User: The target is a DUF4843 domain-containing protein from unclassified Bacteroidota, possibly just one domain: MYFKIKHLIVILNMNYYRKILLVVAGVFLLGFASCQEDDSDVFNEDNLPQPYAFTYKASINGTAWVATQNVSLLVKNSSSSPSKEMRILANSSDGKQLSIKLADASTGIAGDGIAVKTYNLVKGGTSDVSFSYSVNGSNLYTGAYGLVTITKSDAANKKITGTFSCTLFKSAGDTLRVTGGIIADLPYTILEQ

The starting minibinder is: NNSSRSDKLFEILAALMNAANGIINLLKKKGKGNEKTYLAITIIITILIEEIIKILQKLKKKQ

Backbone model:
């Protein structure tokens, strides 16, 4: 963990990456200083951005998982094989993180949405979706098989809706069943590469 | 590989989200903070992540 972070900082230390580090440090310092003052204006709910109205939930081995944080990006890859990827990263309030990557090469980088279709993770074949899952940054599981069905792709408002299910694998005898997955009006941002 | 760069970006974003949850869990274990505190931490880290993405978008457009 620490070695990868140190290596990544060295790679990113070109031109403007120092600005990113200063922004990160500044935000954390402001957050901690505000907690000490017990000033209601800083932590007043009226002064904070309102939560997005979205649904992102599932059952994992019969236990409810509900996302309370979401970072979703439509990544446009303009390389020699142009494509789009929908990257969905979400946490529950108890640190259970689910990550989904949908690969869509049907229109290159054209348009601001992904295709409405079923994306499949198949054993021993060509897959256009992947899953990963962790608890508090450890105990990593990867998708063995599963699917995501996108039923609505609203490129104008940058929202997606669909369903999903998968089986997550860590080791022999250590699997998790993800069932009843629901994504409704999940917002995303476009990142061009 | 553009795909490899995206994977590394998401490793960083995942770590930031997990760090925020780690802080919240530590506060809960010590009996400190309330639901407003935990919500504020979550919103602050979300804003930080959004600013990181905006910076990366601006750097791409400059090149």
């Amino acid at each position: 963990m620490y070695f990868k972070i140190k290596h990544l900082i060295v790679i990113l230390n070109m031109n403007y990456y120092r600005k990113i580090l200063l922004v990160v440090a500044g935000v954390f310092l402001l957050g901690f200083a505000s907690c000490q003052e017990d000033d209601s204006d800083v932590f007043n709910e009226d002064n904070l951005p309102q939560p997005y109205a979205f649904t992102y939930k599932a059952s994992i081995n019969g236990t409810a998982w509900v996302a309370t944080q979401n970072v979703s990006l439509l990544v446009k890859n303009s390389s020699s094989s142009p494509s789009k990827e929908m990257r969905i990263l979400a946490n529950s309030s108890d640190g259970k993180q689910l990550s989904i990557k949908l690969a869509d090469a049907s229109t290159g980088i054209a348009g601001d949405g992904i295709a409405v279709k079923t994306y499949n993770l198949v054993k021993g074949g060509t897959s256009d979706v992947s899953f990963s899952y962790s608890v508090n940054g450890s105990n990593l599981y990867t998708g063995a098989y599963g699917l995501v069905t996108i039923t609505k792709s609203d490129a104008a408002n940058k929202k997606i809706t669909g369903t999903f299910s998968c089986t997550l694998f860590k080791s022999a005898g250590d699997t998790l069943r993800v069932t009843g997955g629901i994504i409704a009006d999940l917002p995303y941002t476009i990142l061009e590469q | 590989n553009n795909s490899s760069r995206s994977d590394k970006l998401f490793e960083i974003l995942a770590a930031l989200m997990n760090a925020a949850n780690g802080i919240i869990n530590l506060l809960k274990k010590k009996g400190k903070g309330n639901e407003k505190t935990y919500l504020a931490i979550t919103i602050i880290i979300t804003i930080l992540i959004e600013e990181i993405i905006k910076i990366l978008q601006k750097l791409k457009k400059k090149q």

Where do they meet?

Advisor: The binder's two helices lie against target strands carrying hydrophobic Val71, Leu73 and Leu89, alongside polar Gln69, Arg87, Asn91 and Gln97. The second helix also reaches the target's loop at Leu48 and Pro49 and its C-terminal end. All structures here are computed, and every binding effect is a prediction, not a measurement.

User: Any binding benefit from A14S/L26A/L56Y?

Advisor: Yes, a predicted benefit, making this variant the current lead. On the binder's second helix, Leu56 only grazes target Leu191, whereas Tyr56 rests against it and hydrogen-bonds to target Gln193, suiting a ring with a polar tip. On the first helix, Ser14 gives up alanine's contact with target Leu89 and bonds to Gln97 through its side chain instead of its backbone. Binder position 26 stays off the interface. The pose shifts, and no mutation can be credited alone.

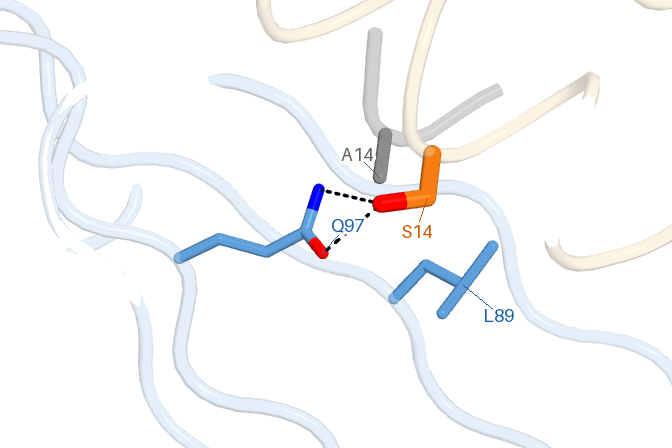
A14S beside target Leu89 and Gln97, with the old side chain gray, the new one orange and target residues blue. Each close-up shows one of several predicted models, with close polar atoms joined by dashes; the discussion ignores those that don't recur across predictions.

User: Would T42I/T46H be a step backward for this binder?

Advisor: No, a predicted step forward, and it becomes the current lead. On the second helix, Ile42 leans on target Gln69 as threonine does. Binder Thr46 only brushes target Tyr52, while the longer His46 hydrogen-bonds to Gln69. Binder Asn21 and the Met17 backbone also gain bonds to that glutamine, so the pair may help by satisfying its amide.

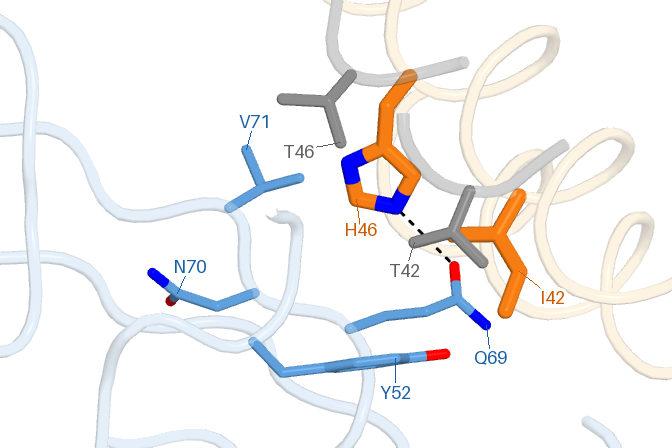
T42I/T46H with target Tyr52, Gln69, Asn70 and Val71.

User: What's the binding outcome of I12V/L39F?

Advisor: No meaningful shift is predicted, so the lead stays. Binder Phe39 keeps leucine's contact with target Pro51 and adds Leu48, but covering more of this loop apparently brings little. Neither residue at binder position 12 steadily touches the target.

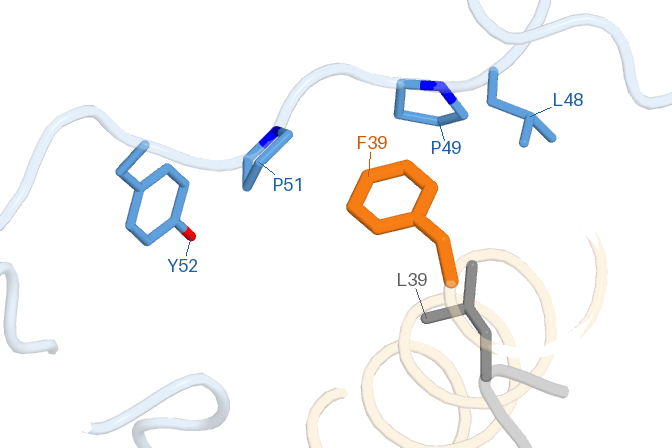
L39F with target Leu48, Pro49, Pro51 and Tyr52.

User: Any binding benefit from M17V/I42T?

Advisor: None. It's a large predicted liability and is dropped. Binder Met17 spans target Gln69, Val71, Leu89, Ala90 and Asn91; valine loses Val71, Ala90 and the backbone bond to Gln69. It is probably too short for this patch, although binder Thr42, which adds a hydrogen bond to Gln69, could share the blame.

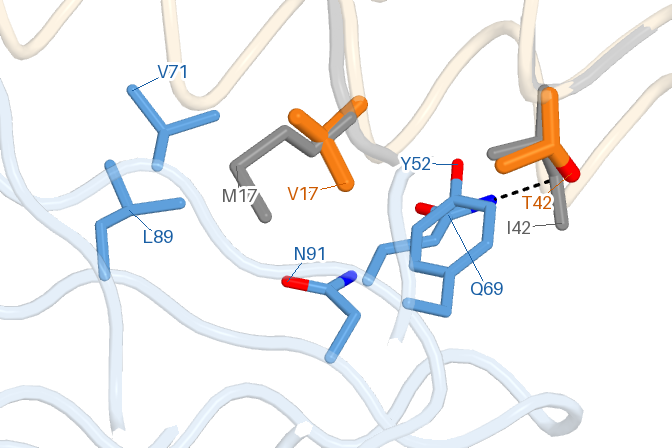
M17V/I42T with target Gln69, Val71, Leu89 and Asn91.

User: Would A20L/L39H be a step backward?

Advisor: Yes, predicted binding worsens, so the lead holds. Binder Leu20 loses alanine's faint touch on target Gln69, and binder His39 trades packing against target Pro51 for a glancing contact with Glu45. Binder Met17 and Asn21 also lose their bonds to Gln69, a plausible source of the decline.

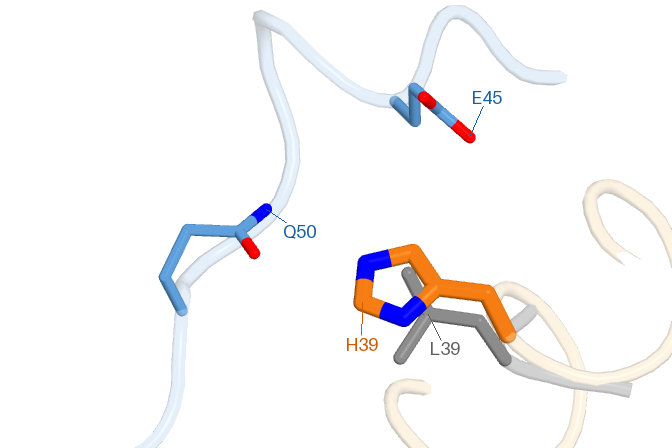
L39H with target Glu45 and Gln50.

User: What's the binding outcome of F10L/L59M?

Advisor: No real change is expected, and neither is kept. Binder Leu10 retains phenylalanine's contacts with target Leu73, Arg87 and Leu89, missing only Val75, which suggests a smaller hydrophobic group can serve. Binder position 59 has no lasting contact either way.

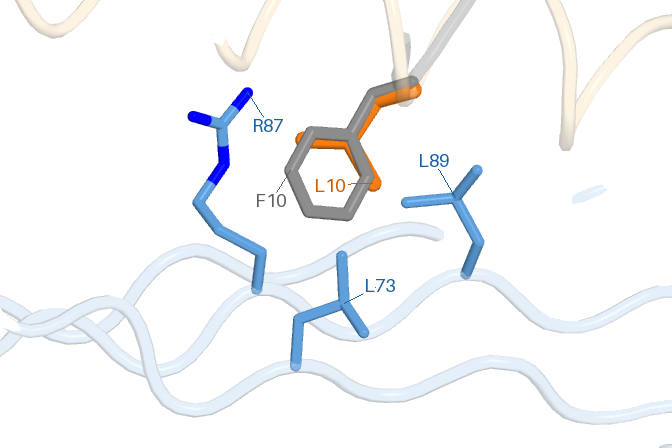
F10L with target Leu73, Arg87 and Leu89.

User: Does binding gain anything from L39V/I42S/H46Q?

Advisor: No, it's a predicted liability and is set aside. All three loosen the second helix's contacts: Val39 leaves target Pro51, Ser42 hardly reaches target Gln69, and Gln46 skims target Asn70 and Val71 without histidine's bond to Gln69. Binder Met17 and Asn21 again lose their bonds to that glutamine, further suggesting that it matters.

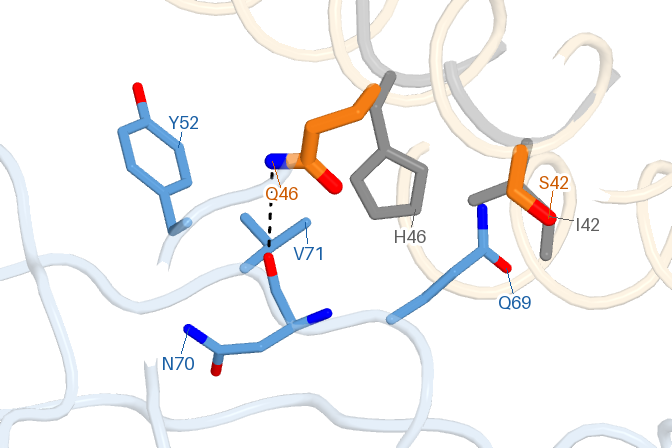
I42S/H46Q with target Tyr52, Gln69, Asn70 and Val71.

User: Would I12W/S14H set the binder back?

Advisor: Yes, modelled binding worsens, and the lead stands. Binder position 12 still has no steady partner. Binder His14 bonds to target Gln97, as serine does, and adds packing there and on Leu89. However, binder Asn21 loses its bonds to target Asn91 and the Ser93 backbone, so the added bulk may displace the first helix.

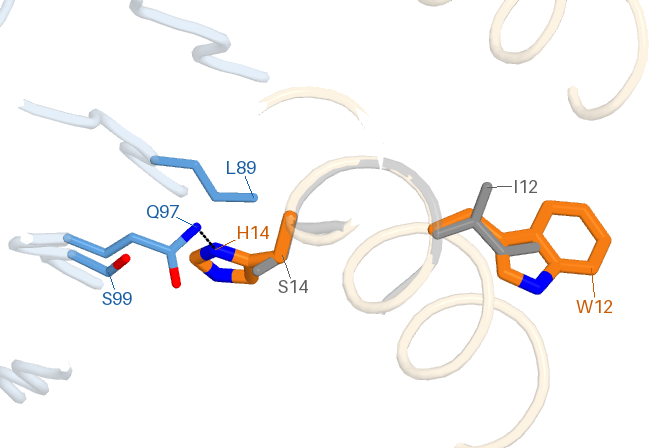
I12W/S14H with target Leu89, Gln97 and Ser99.

User: What does N25A/I55V do to binding?

Advisor: Nothing meaningful in the prediction, so it isn't carried forward. Binder position 25 remains unengaged, and Val55 goes from isoleucine's lack of steady contact to just brushing target Leu12. Elsewhere, binder Asn2 gains a backbone bond to target Gln193 while binder Met17 loses its own to Gln69.

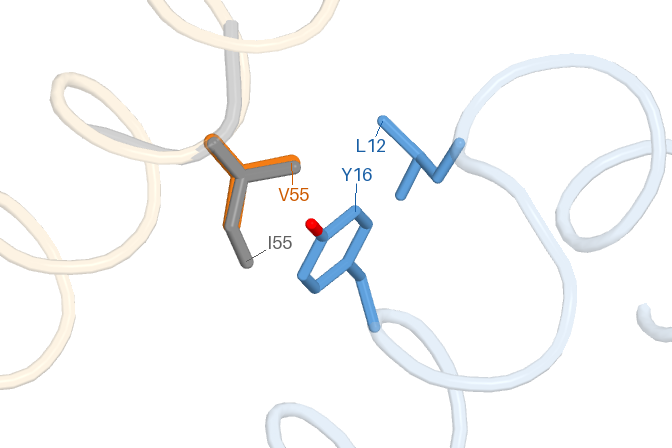
I55V with target Leu12 and Tyr16.

User: Any binding benefit from N2H/K36R?

Advisor: No predicted benefit, no harm, and no change of lead. Binder His2 loses asparagine's slight touch on target Gln193. Binder Arg36 lies against target Glu45, where lysine only grazes Phe43. The charges are complementary, but no salt bridge appears.

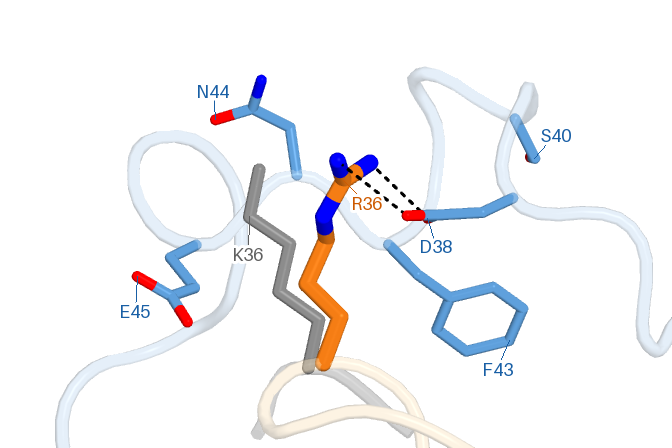
K36R with target Asp38, Phe43 and Glu45.

User: Would L9Y/I12L be a step backward?

Advisor: Yes, predicted binding worsens sharply, and both are discarded. Binder Leu9 sits against target Leu191, whereas tyrosine only skims it and Leu73. Binder position 12 stays unengaged, and binder Gln57 loses its bond to the target's Glu192 backbone. These modest changes don't fully explain so large a drop.

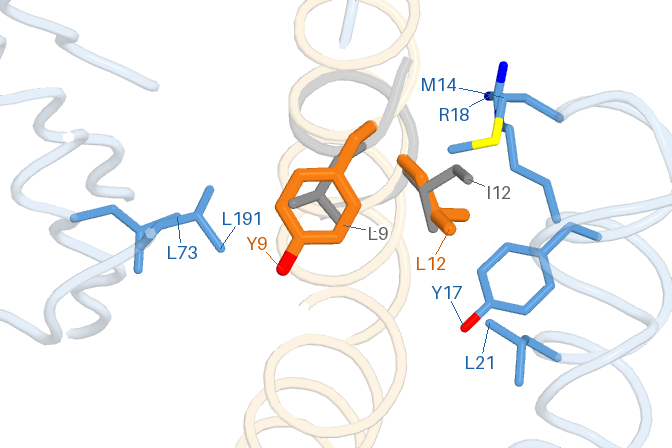
L9Y/I12L with target Tyr17, Leu21, Leu73 and Leu191.

User: What's the binding outcome of S6H/I49W?

Advisor: A large predicted reduction, so the lead remains. Binder His6 settles against target Leu191 and Gln193, where serine makes only faint contacts. Binder Trp49 extends isoleucine's contact with target Val71 to Gln69 and Asn70. Yet binder His46 loses its bond to target Gln69, and binder Asn21 its bonds to Asn91 and Ser93. The big indole may crowd this polar network, though its effect isn't isolated.

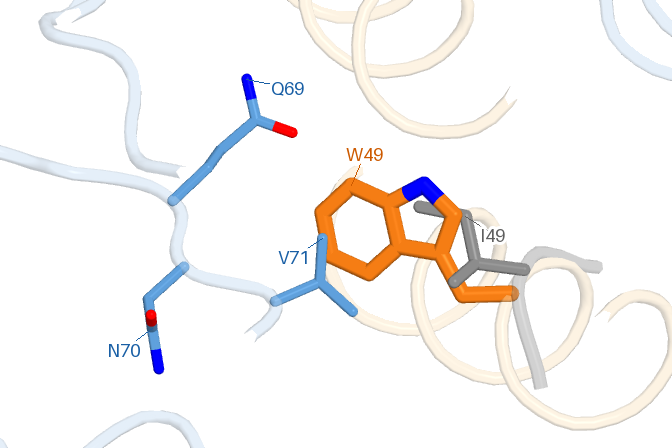
I49W with target Gln69, Asn70 and Val71.

User: Any binding benefit from S6L/M17L?

Advisor: Yes, a predicted benefit, and this is now the current lead. Binder Ser6 scarcely reaches target Arg87 and Gln193, while Leu6 nestles against both and Val75. Binder Leu17 keeps methionine's contacts except target Ala90, including the backbone bond to Gln69. Binder Leu9 slips off target Leu191. The new nonpolar packing at position 6 may drive the gain, but neither mutation is tested alone.

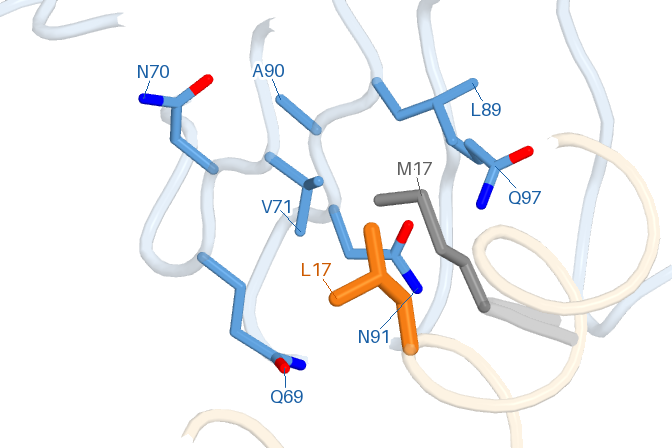
M17L with target Gln69, Val71, Leu89 and Asn91.

User: Would A20S/N21T/A40K be a step backward?

Advisor: No, the prediction is more like standing still, so the lead is unchanged. Binder Thr21 keeps asparagine's bond to target Asn91 but loses those to Gln69 and the Ser92 and Ser93 backbones. New bonds from binder Ser20 to Gln69 and binder Asn25 to Ser93 may compensate. Binder Lys40 only grazes target Asp38 and Phe43, losing alanine's snug fit on the latter.

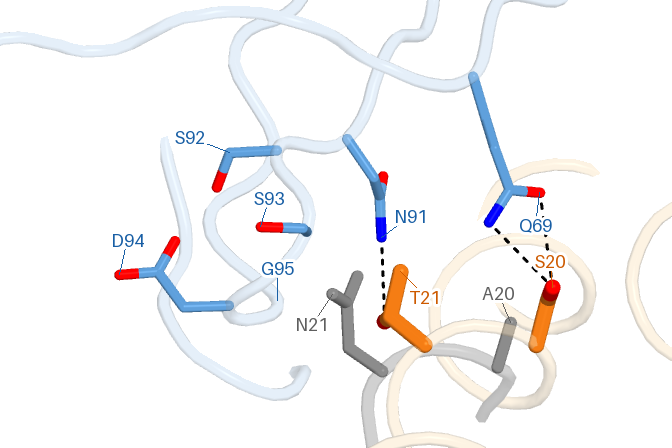
A20S/N21T with target Gln69, Asn91, Ser93 and Gly95.

User: How does binding fare with S14N/I42M?

Advisor: A steep reduction is predicted, and neither is adopted. Binder Asn14 still bonds to target Gln97 and adds Leu89 contact, while binder Met42 stays on target Gln69. But the pose moves: binder Leu6 leaves target Gln193, and binder Asn21 loses its bonds to Asn91 and Ser93. As with histidine, a residue larger than serine at position 14 may be the cause, though Met42 could contribute.

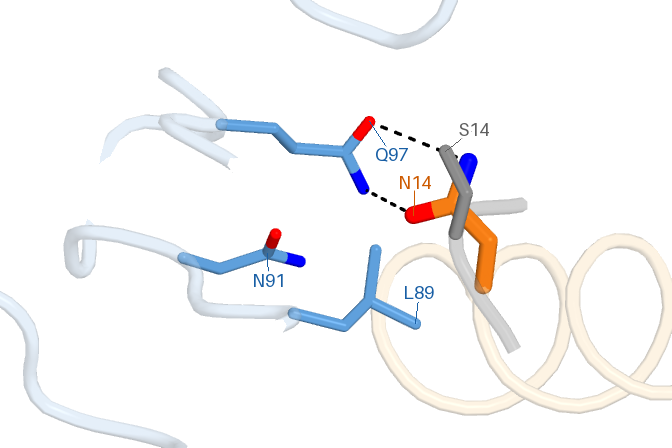
S14N with target Leu89, Asn91 and Gln97.

User: Any binding benefit from S3E/A40K?

Advisor: Neither benefit nor harm is predicted, so the lead stays. Binder Glu3 loses serine's light touch on target Gln193, and binder Lys40 loses alanine's contact with target Phe43. Both contacts seem dispensable.

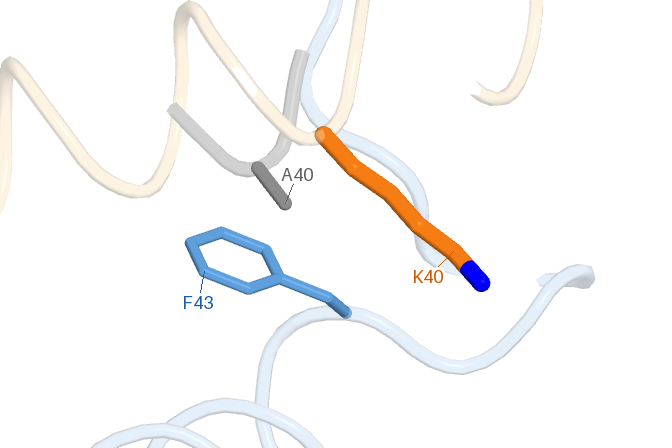
A40K with target Phe43.

User: Which design comes out best overall?

Advisor: The variant carrying S6L/A14S/M17L/L26A/T42I/T46H/L56Y, which has a confidently modelled interface and is predicted to bind far better than the start: NNSSRLDKLFEILSALLNAANGIINALKKKGKGNEKTYLAIIIIIHILIEEIIKIYQKLKKKQ

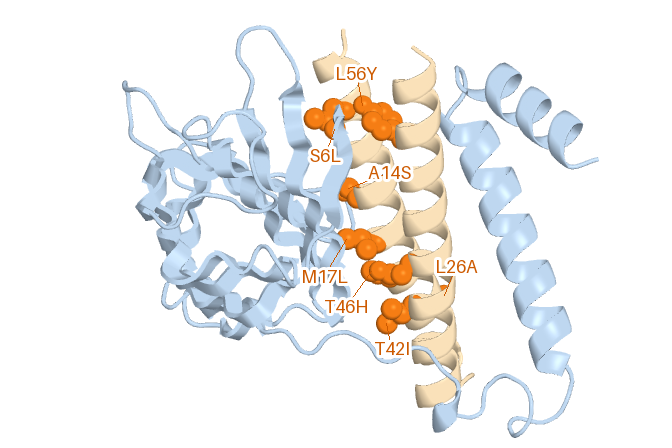
The whole final complex, with the target pale blue, the binder pale orange and side chains that differ from the start as orange spheres.

User: What does this target want from a binder?

Advisor: The predictions favor hydrophobic side chains along the first helix, covering target Val71, Leu73, Val75 and Leu89: leucine at binder position 6, phenylalanine or leucine at 10, and leucine or methionine at 17. On the second helix, the favored design places Ile49 on target Val71 and Tyr56 by target Leu191 and Gln193.

They also favor an intact polar network. Binder Ile42 and His46 engage target Gln69, the small binder Ser14 bonds to target Gln97, and binder position 21 bonds to target Asn91. Every variant that loses that last bond is predicted to bind worse.

Since mutations come in groups, individual blame is an inference. Still, the predictions argue against shrinking binder position 17 to valine, putting small polar residues at 42, enlarging 14, or introducing Tyr9 or Trp49. Extra local contact seems a poor trade when it breaks the hydrogen bonds around target Gln69 and Asn91.